Mutational analysis of a nanobody against a glutaredoxin family protein

Target, a glutaredoxin family protein from an Acidimicrobiia bacterium (possibly a single domain): MMVDRPYVELITKDNCPLCESGADTLRRATSKFKIDIREIDIFDDDDIYDAYSTRVPVVLAPNGSVIDEGKLSQAKLTPALLRLKVSG

Starting nanobody: QWQLVESGGGLVQAGGSLRLSCTASGFTFPIDLMGWYRQTAGNEREWVAFIFTSGITFYADSVKGRFTISRDNAKNTVYLQMNSLKPEDTAVYYCATFGIERGTEIQYWGQGTPVTVSS

Predicted complex (target, then binder):
């Protein structure tokens, strides 16, 4: 049986300083817990653009729920990441 | 009406110990994860320790080996035993729990209990 690492999705765009700082914050939070980051650019999918273009950066759990958005913080990210690590 | 009631903070000499407690009540969801954050002036809150109802625990590196988190699931009460305290442990300590509303994680915070560790 393969051991799958948990993941989150980072909804982002180019030319977005808040997205760049948010990605750094997310990398710091996820590296400690061995959680993968899957980046999704809003311009790659019309449905993603329609949902999130004004909200980026957005961090999604695998079930689609929003973990954090806008100015990402370790305080909001960490408990959600721990839940992913414990339950998968 | 939900509540997080914290106690146990105070002034202690370096090398000393304190025990914090926090009781959660009035939440409309099962409380699976509880824990503690701390905050010093001019800085963001940082996580300290978390515990799941299963008993699984996580500790920040700065407190590992010195702090022990535990909980009484029947009382929805979490405890933080802080040993070998250092001046850099001085902060306001916040009890927290977490739920999901409308697909978004919501954090719930206590009012905080100040801890001062003098050298």
């Amino acid at each position: 049986m393969m051991v799958d690492r948990p993941y989150v999705e980072l909804i982002t765009k180019d030319n977005c300083p808040l997205c760049e700082s948010g990605a750094d914050t997310l990398r710091r939070a996820t590296s400690k817990f061995k959680i993968d980051i899957r980046e999704i650019d809003i311009f790659d999918d019309d449905d993603i653009y329609d949902a999130y273009s004004t909200r980026v950066p957005v961090v999604l759990a695998p079930n689609g729920s929003v973990i954090d958005e806008g100015k990402l913080s370790q305080a909001k990210l960490t408990p959600a990441l721990l839940r992913l690590k414990v339950s998968g | 009406q939900w509540q997080l009631v914290e106690s146990g903070g105070g002034l202690v000499q370096a090398g000393g110990s304190l025990r914090l407690s926090c009781t959660a009540s009035g939440f409309t969801f099962p409380i699976d994860l509880m824990g503690w954050y701390r905050q010093t002036a001019g800085n963001e809150r940082e996580w300290v320790a978390f515990i799941f109802t299963s008993g699984i625990t996580f500790y920040a590196d700065s407190v590992k080996g010195r702090f022990t988190i535990s909980r009484d699931n029947a009382k929805n009460t979490v405890y933080l035993q802080m040993n070998s305290l250092k001046p850099e442990d001085t902060a306001v300590y916040y009890c927290a729990t977490f739920g999901i509303e409308r697909g978004t994680e919501i954090q719930y915070w206590g009012q905080g209990t100040p801890v001062t560790v003098s050298s």

The site comprised a target helix running from Ala75 to Ser87, a strand around Val66, and a loop bearing Lys32 and Phe33. The nanobody's CDR2 residues Phe50, Phe52, Ile56 and Phe58 covered target Leu82 and Val86, while its Leu33 and Phe98 met target Pro79. CDR3 paired with the strand through backbone hydrogen bonds, and framework residues reached the helix and loop. Numbering is sequential along each chain and follows no antibody scheme.

None of these nanobodies was made or assayed, so all structures and binding effects are computed predictions. Each mutant was built on the current lead, initially the starting nanobody.

Mutant 1. Phe52Tyr + Phe98Leu was predicted to impair binding severely. Phe52 had rested on target Leu82, Arg83 and Val86, while Phe98 in CDR3 had touched target Pro79 and hydrogen-bonded through its backbone to Arg83. The mutant could not be placed reliably on the target, and neither mutation could be blamed individually.

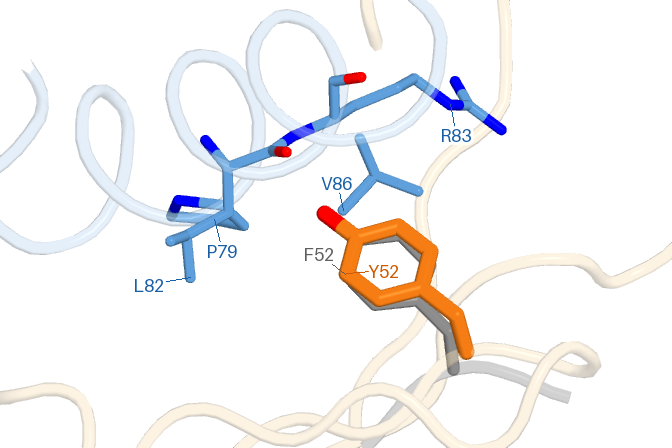
Phe52Tyr is shown with the old side chain in gray, the new one in orange, and target Pro79, Leu82, Arg83 and Val86 in blue. Only one of the repeated predictions is pictured each time, with dashes for its possible hydrogen bonds; the description keeps to bonds found in a majority of the models.

Mutant 2. Ile56Arg left predicted affinity essentially unchanged. Arginine preserved this CDR2 position's contact with target Val86, probably through its aliphatic stem, but brought a positive charge near target Lys85. The mutation was not kept.

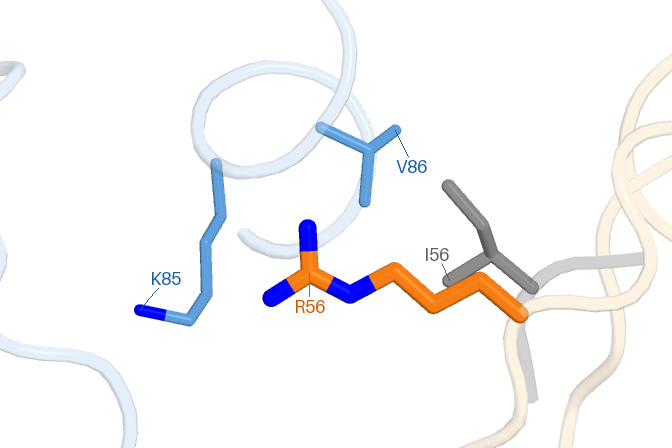
Ile56Arg is shown beside target Lys85 and Val86.

Mutant 3. Glu105Tyr was predicted to improve binding and gave a new lead. The CDR3 glutamate had touched target Ala80 and formed a salt bridge with Arg83. Tyrosine gave up the bridge, kept the backbone hydrogen bond to target Val66, and lay against Ala61, Ser65, Ile67 and Ala80. This largely nonpolar patch between strand and helix apparently suited a broad ring better than a carboxylate. Elsewhere, nanobody Glu44 paired with target Lys71, and nanobody Phe50 reached target Pro79.

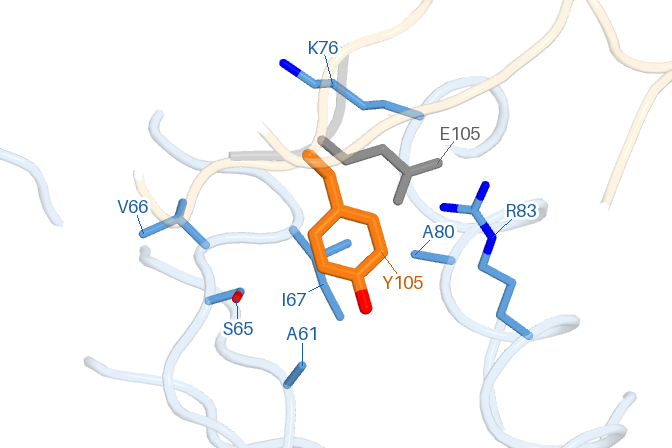
Glu105Tyr appears among target Ala61, Ser65, Ile67, Ala80 and Arg83.

Mutant 4. For Phe50Tyr + Gly103Asn, the predicted effect was strongly negative. Tyr50 retained the contacts with target Pro79 and Leu82, and Asn103 in CDR3 added hydrogen bonds to target Gly64 and Ser65. Although the salt bridge to target Lys71 disappeared, the contacts did not explain so large a decline.

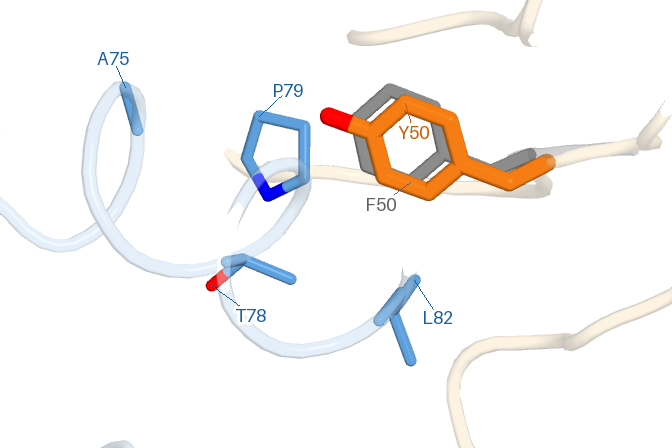
Phe50Tyr is drawn with target Ala75, Thr78, Pro79 and Leu82.

Mutant 5. Phe58Leu + Gly99Asn lowered predicted affinity. Phe58 had spanned target Leu82, Lys85 and Val86, whereas the smaller leucine touched Phe33 and Leu82. Asn99 found no stable partner, and its neighbor Phe98 lost the backbone hydrogen bond to target Arg83. Either reduced coverage of the helix or a disturbed CDR3 could have been responsible.

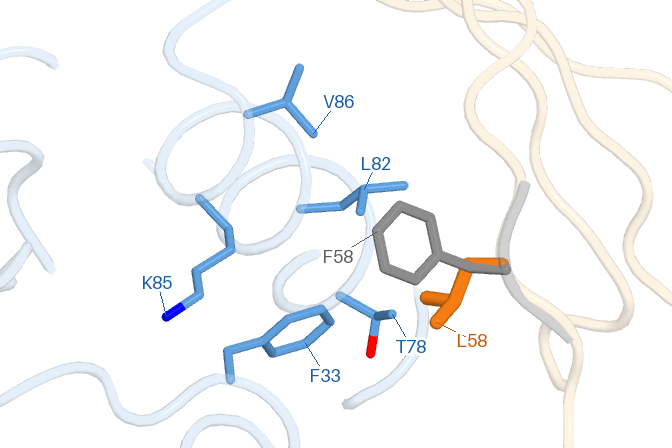
Phe58Leu is shown with target Phe33, Leu82, Lys85 and Val86.

Mutant 6. Phe98Leu alone was expected to help, and it joined Glu105Tyr in the current lead. Leucine kept the contact with target Pro79 and the backbone bond to Arg83, and it also settled against Ala80 and Arg83, although the bridge to Lys71 was lost. A compact, branched side chain probably fitted the helix more closely than a ring. This result pointed to Phe52Tyr as the likelier liability in mutant 1.

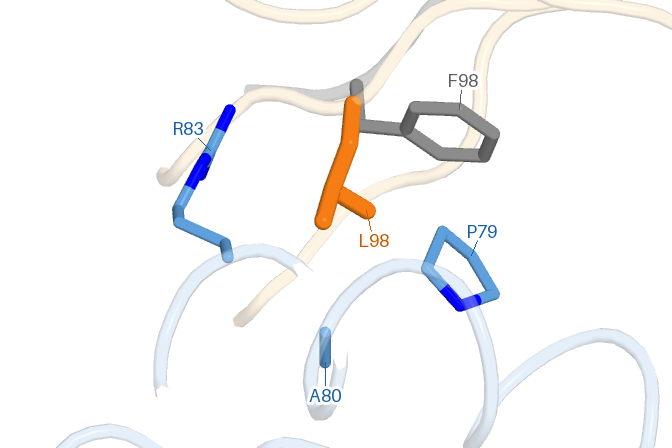
Phe98Leu appears beside target Pro79, Ala80 and Arg83.

Mutant 7. Ile56Arg, repeated on the new lead, again had a neutral predicted effect. This time arginine lay near target Lys85 without retaining the Val86 contact, suggesting that this contact contributed little. Isoleucine remained.

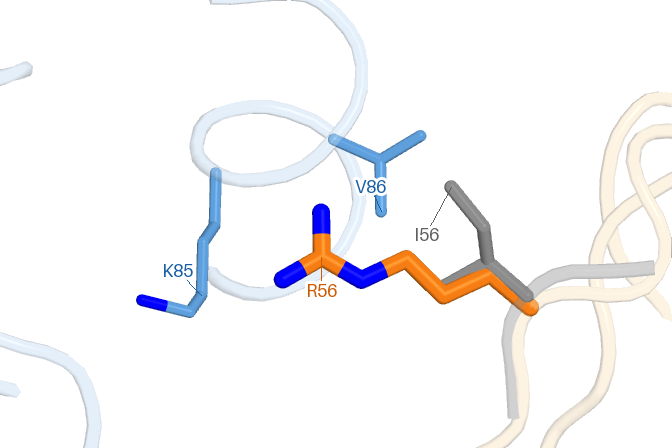
Ile56Arg is drawn with target Lys85 and Val86.

Mutant 8. Thr104Arg made little difference to predicted binding and was not retained. The CDR3 threonine had only grazed target Val66, whereas arginine formed a salt bridge with target Glu69. Exposed ion pairs often yield little because water already solvates both charges well, which may have applied here.

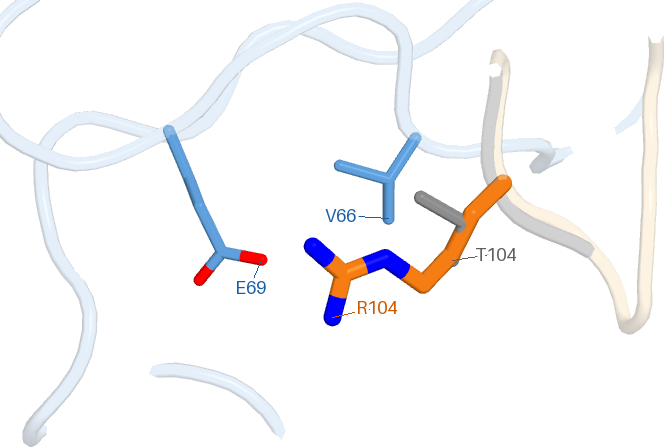
Thr104Arg is shown near target Val66 and Glu69.

Mutant 9. With Tyr105Gly, predicted affinity was far lower. Glycine removed the ring that had covered target Ala61, Ser65, Val66, Ile67 and Ala80, and no dependable binding arrangement emerged. Lost packing was a likely cause, perhaps compounded by a more flexible CDR3.

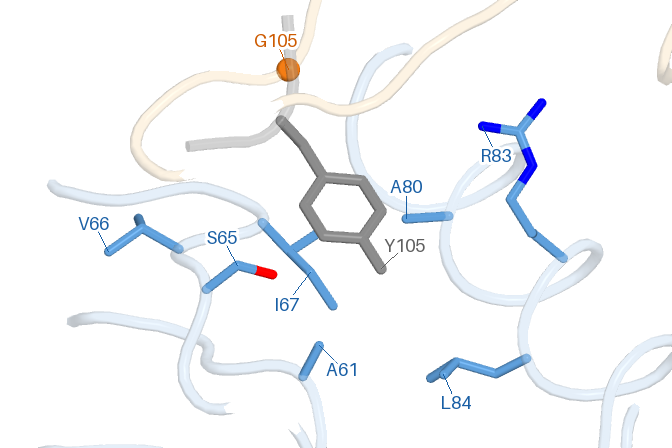
Tyr105Gly appears among target Ala61, Ser65, Val66, Ile67 and Ala80.

Mutant 10. The predicted effect of Pro30Ser + Gln107Ile was positive, and both mutations entered the current lead. Position 30 in CDR1 made no lasting target contact before or after. In CDR3, Ile107 lost glutamine's hydrogen bond to the target Ala75 backbone but stayed against Lys76, whose methylene groups may suit a nonpolar neighbor. Target Arg83 also lost its salt bridge with nanobody Asp32 and its hydrogen bond with nanobody Leu98. The contacts thus offered no clear explanation, and neither mutation could be credited alone.

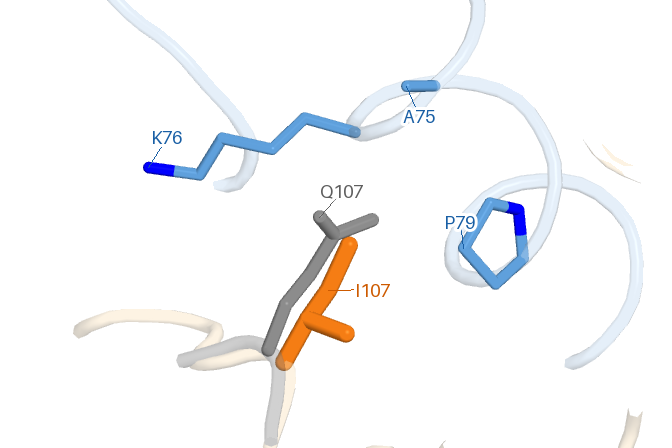
Gln107Ile is drawn beside target Ala75, Lys76 and Pro79.

Mutant 11. Gly103Trp was expected neither to help nor to hurt, and the lead kept glycine. Tryptophan added contacts with target Asn63 and Ser65 while preserving the backbone bond to Val66. The main chain seemed to matter more here than the added surface.

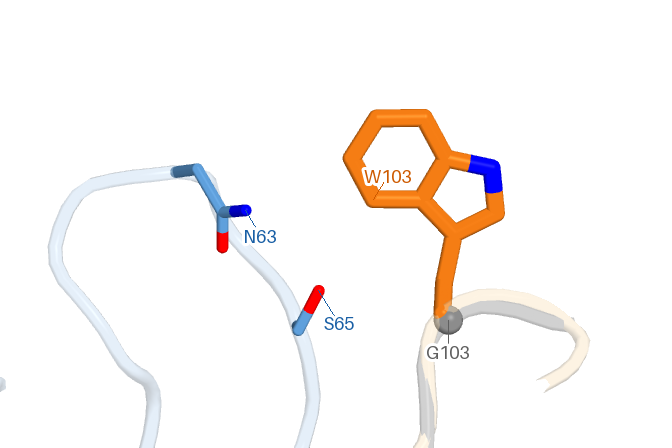
Gly103Trp is shown with target Asn63 and Ser65.

Mutant 12. Phe52Tyr by itself was predicted to impair binding greatly. The nanobody adopted a different orientation, in which residue 52 left target Leu82, Arg83 and Val86 for Ala75 and Pro79, hydrogen-bonding to the Ala75 backbone. Since only a hydroxyl had been added, the original site probably lacked either room or a partner for this polar group.

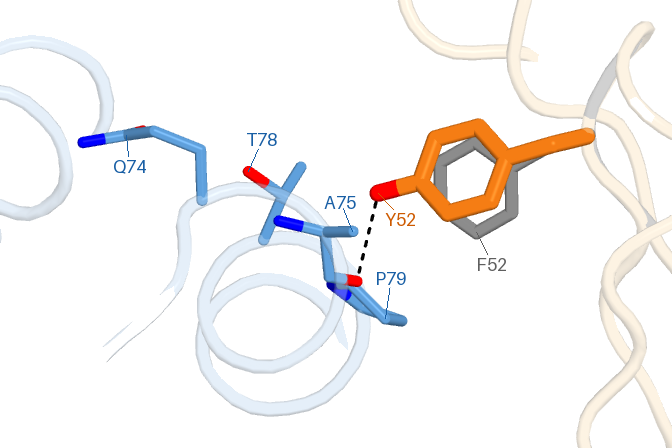
Phe52Tyr is shown near target Gln74, Ala75, Thr78 and Pro79, with the previous nanobody superimposed on the mutant's pose.

Mutant 13. Predicted affinity fell sharply with Tyr105Arg. Arginine kept the backbone bond to target Val66, touched Ile67 and hydrogen-bonded to Ser65, but no longer covered Ala61 or Ala80. A flexible, charged side chain appeared to be a poor substitute for the ring on this patch.

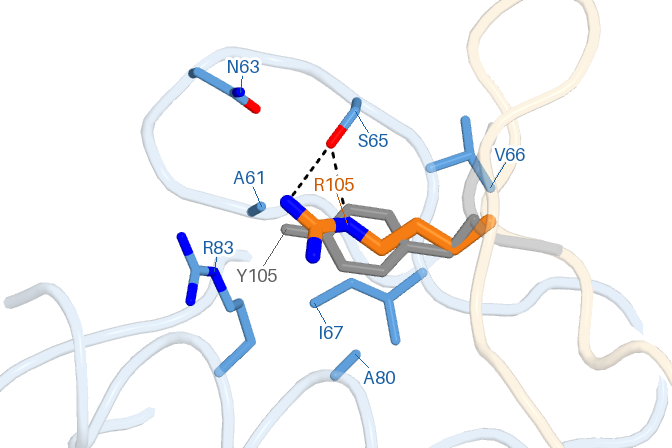
Tyr105Arg appears among target Ala61, Ser65, Val66, Ile67 and Ala80.

Mutant 14. Asp32His + Tyr105Leu was expected to hurt substantially. Asp32 in CDR1 had only brushed target Ser87, and histidine made no persistent contact, but neighboring Leu33 lost its hold on target Pro79. Leu105 met target Ile67, Lys76 and Ala80 while leaving Ala61 and Ser65 uncovered. Loss of the ring was a plausible cause, given mutants 9 and 13, although His32 may have contributed.

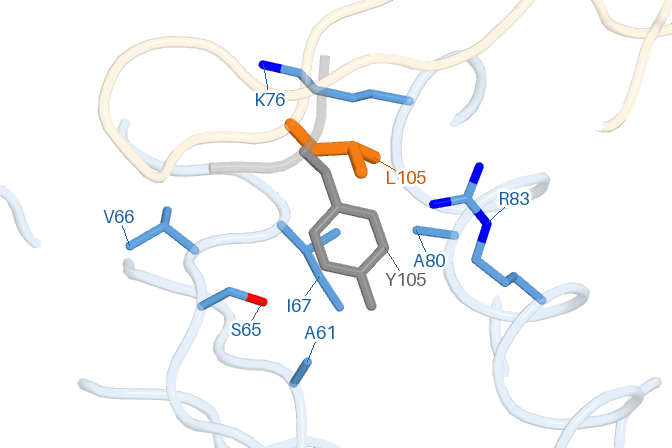
Tyr105Leu is drawn with target Ala61, Ser65, Ile67, Lys76 and Ala80.

Mutant 15. Gly103Ser + Thr104Val left predicted binding about the same, and neither was adopted. Ser103 touched target Ser65 and maintained the backbone bond to Val66, while Val104, like threonine, scarcely reached the target. Both side chains appeared peripheral to the interface.

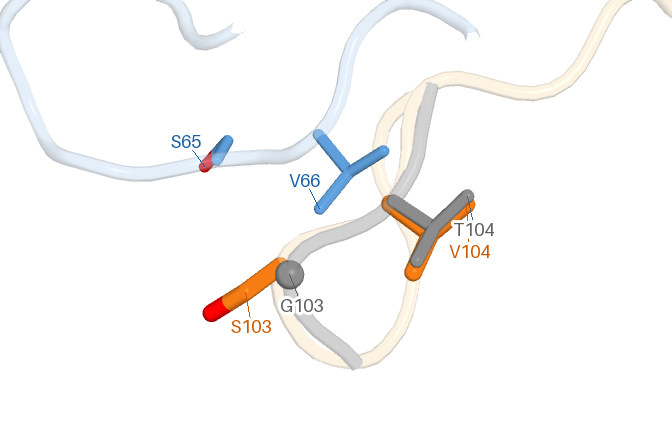
Gly103Ser + Thr104Val is shown beside target Ser65 and Val66.

Mutant 16. Phe52Gln + Thr104Met had a large negative predicted effect. Glutamine gave up the packing against target Leu82 and Arg83 and only skimmed Val66, which also lost its contact with nanobody Ile56. Met104 remained at the margin. Because position 104 had tolerated other substitutions, exchanging the Phe52 ring for a polar amide was the more probable cause.

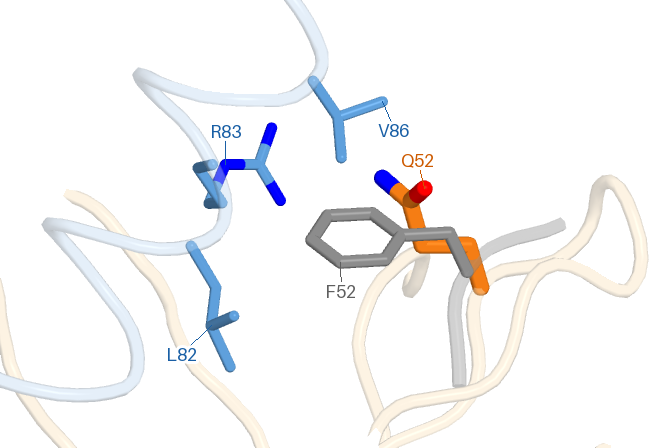
Phe52Gln appears with target Leu82, Arg83 and Val86.

Mutant 17. Ile107Leu produced no appreciable change in predicted affinity, so isoleucine stayed. Leucine sat more loosely against target Lys76, and nanobody Leu98 drew away from target Arg83. Nanobody Tyr105 may have compensated by gaining packing against target Val66 and a backbone hydrogen bond to Lys76.

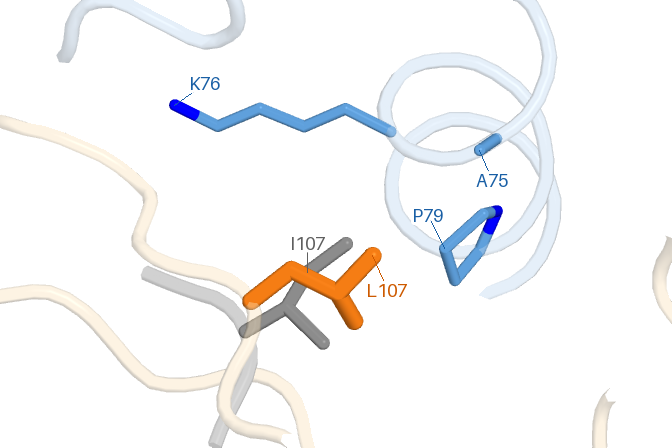
Ile107Leu is drawn near target Ala75, Lys76 and Pro79.

Mutant 18. Leu98Tyr was predicted to impair binding severely. Tyrosine still touched target Pro79 but lost leucine's contact with Arg83. Together with mutant 6, this suggested that an aromatic ring was too bulky or rigid to sit closely against this part of the helix.

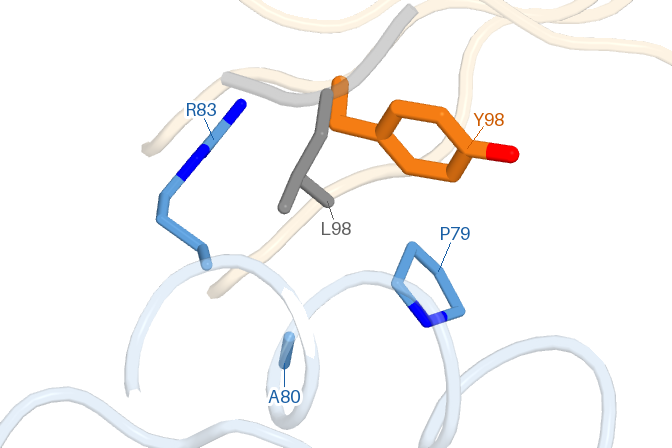
Leu98Tyr is shown beside target Pro79, Ala80 and Arg83.

Mutant 19. For Phe50Thr, the predicted effect was neutral, and the current lead was unchanged. Threonine kept the contact with target Leu82 but not Pro79. Framework Trp47 now reached target Leu82, and nanobody Asp32 and Leu98 regained their polar bonds to target Arg83, possibly offsetting the loss.

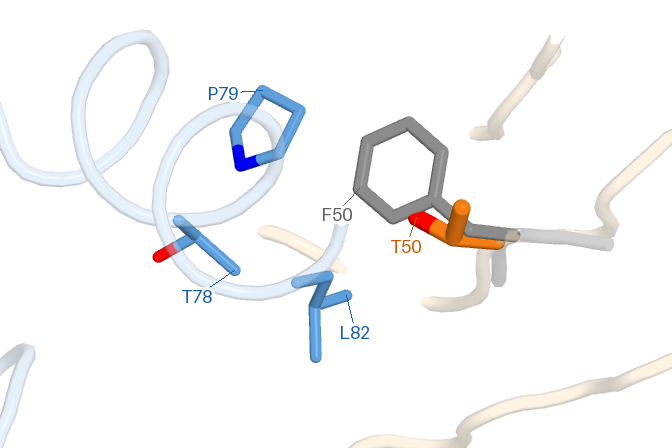
Phe50Thr appears with target Thr78, Pro79 and Leu82.

The best design overall was mutant 10, which carried Pro30Ser + Phe98Leu + Glu105Tyr + Gln107Ile. Its predicted affinity was far higher than that of the starting nanobody, and its interface was modelled with confidence.

Final nanobody: QWQLVESGGGLVQAGGSLRLSCTASGFTFSIDLMGWYRQTAGNEREWVAFIFTSGITFYADSVKGRFTISRDNAKNTVYLQMNSLKPEDTAVYYCATLGIERGTYIIYWGQGTPVTVSS

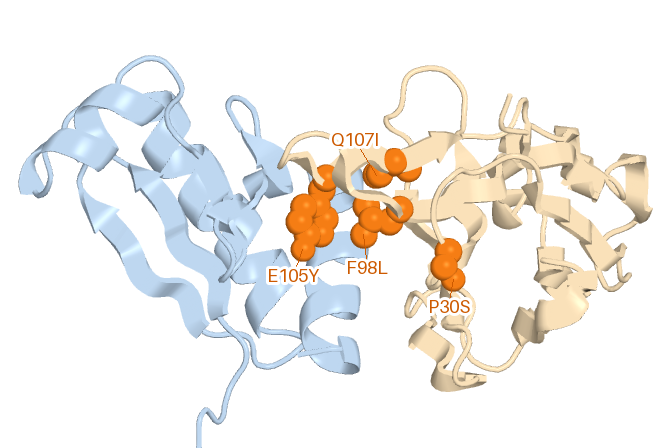
The final complex is shown with the target in pale blue, the nanobody in pale orange, and the side chains that differ from the start as orange spheres.

Taken together, the predictions favored a binder that covered the target helix with closely fitted nonpolar side chains while pairing its CDR3 backbone with target Val66. Three nanobody residues stood out: phenylalanine at 52 against target Leu82, Arg83 and Val86; leucine at 98 against target Pro79 and Arg83; and tyrosine at 105 across target Ala61, Ser65, Ile67 and Ala80. Support for Phe58 and an aliphatic residue at 107 was less direct, resting on paired mutations. Framework Tyr37, Trp47 and Asp61, with CDR1 Leu33, also contacted the target but were never varied.

The predictions argued against polar groups at nanobody position 52, even a single hydroxyl, against aromatic rings at 98, and against charged or very small residues at 105. Positions 50, 56, 103 and 104 accepted some substitutions without benefit, although Phe50Tyr + Gly103Asn was strongly disfavored. Shape complementarity at the central positions appeared to count for more than additional salt bridges or hydrogen bonds at the edge.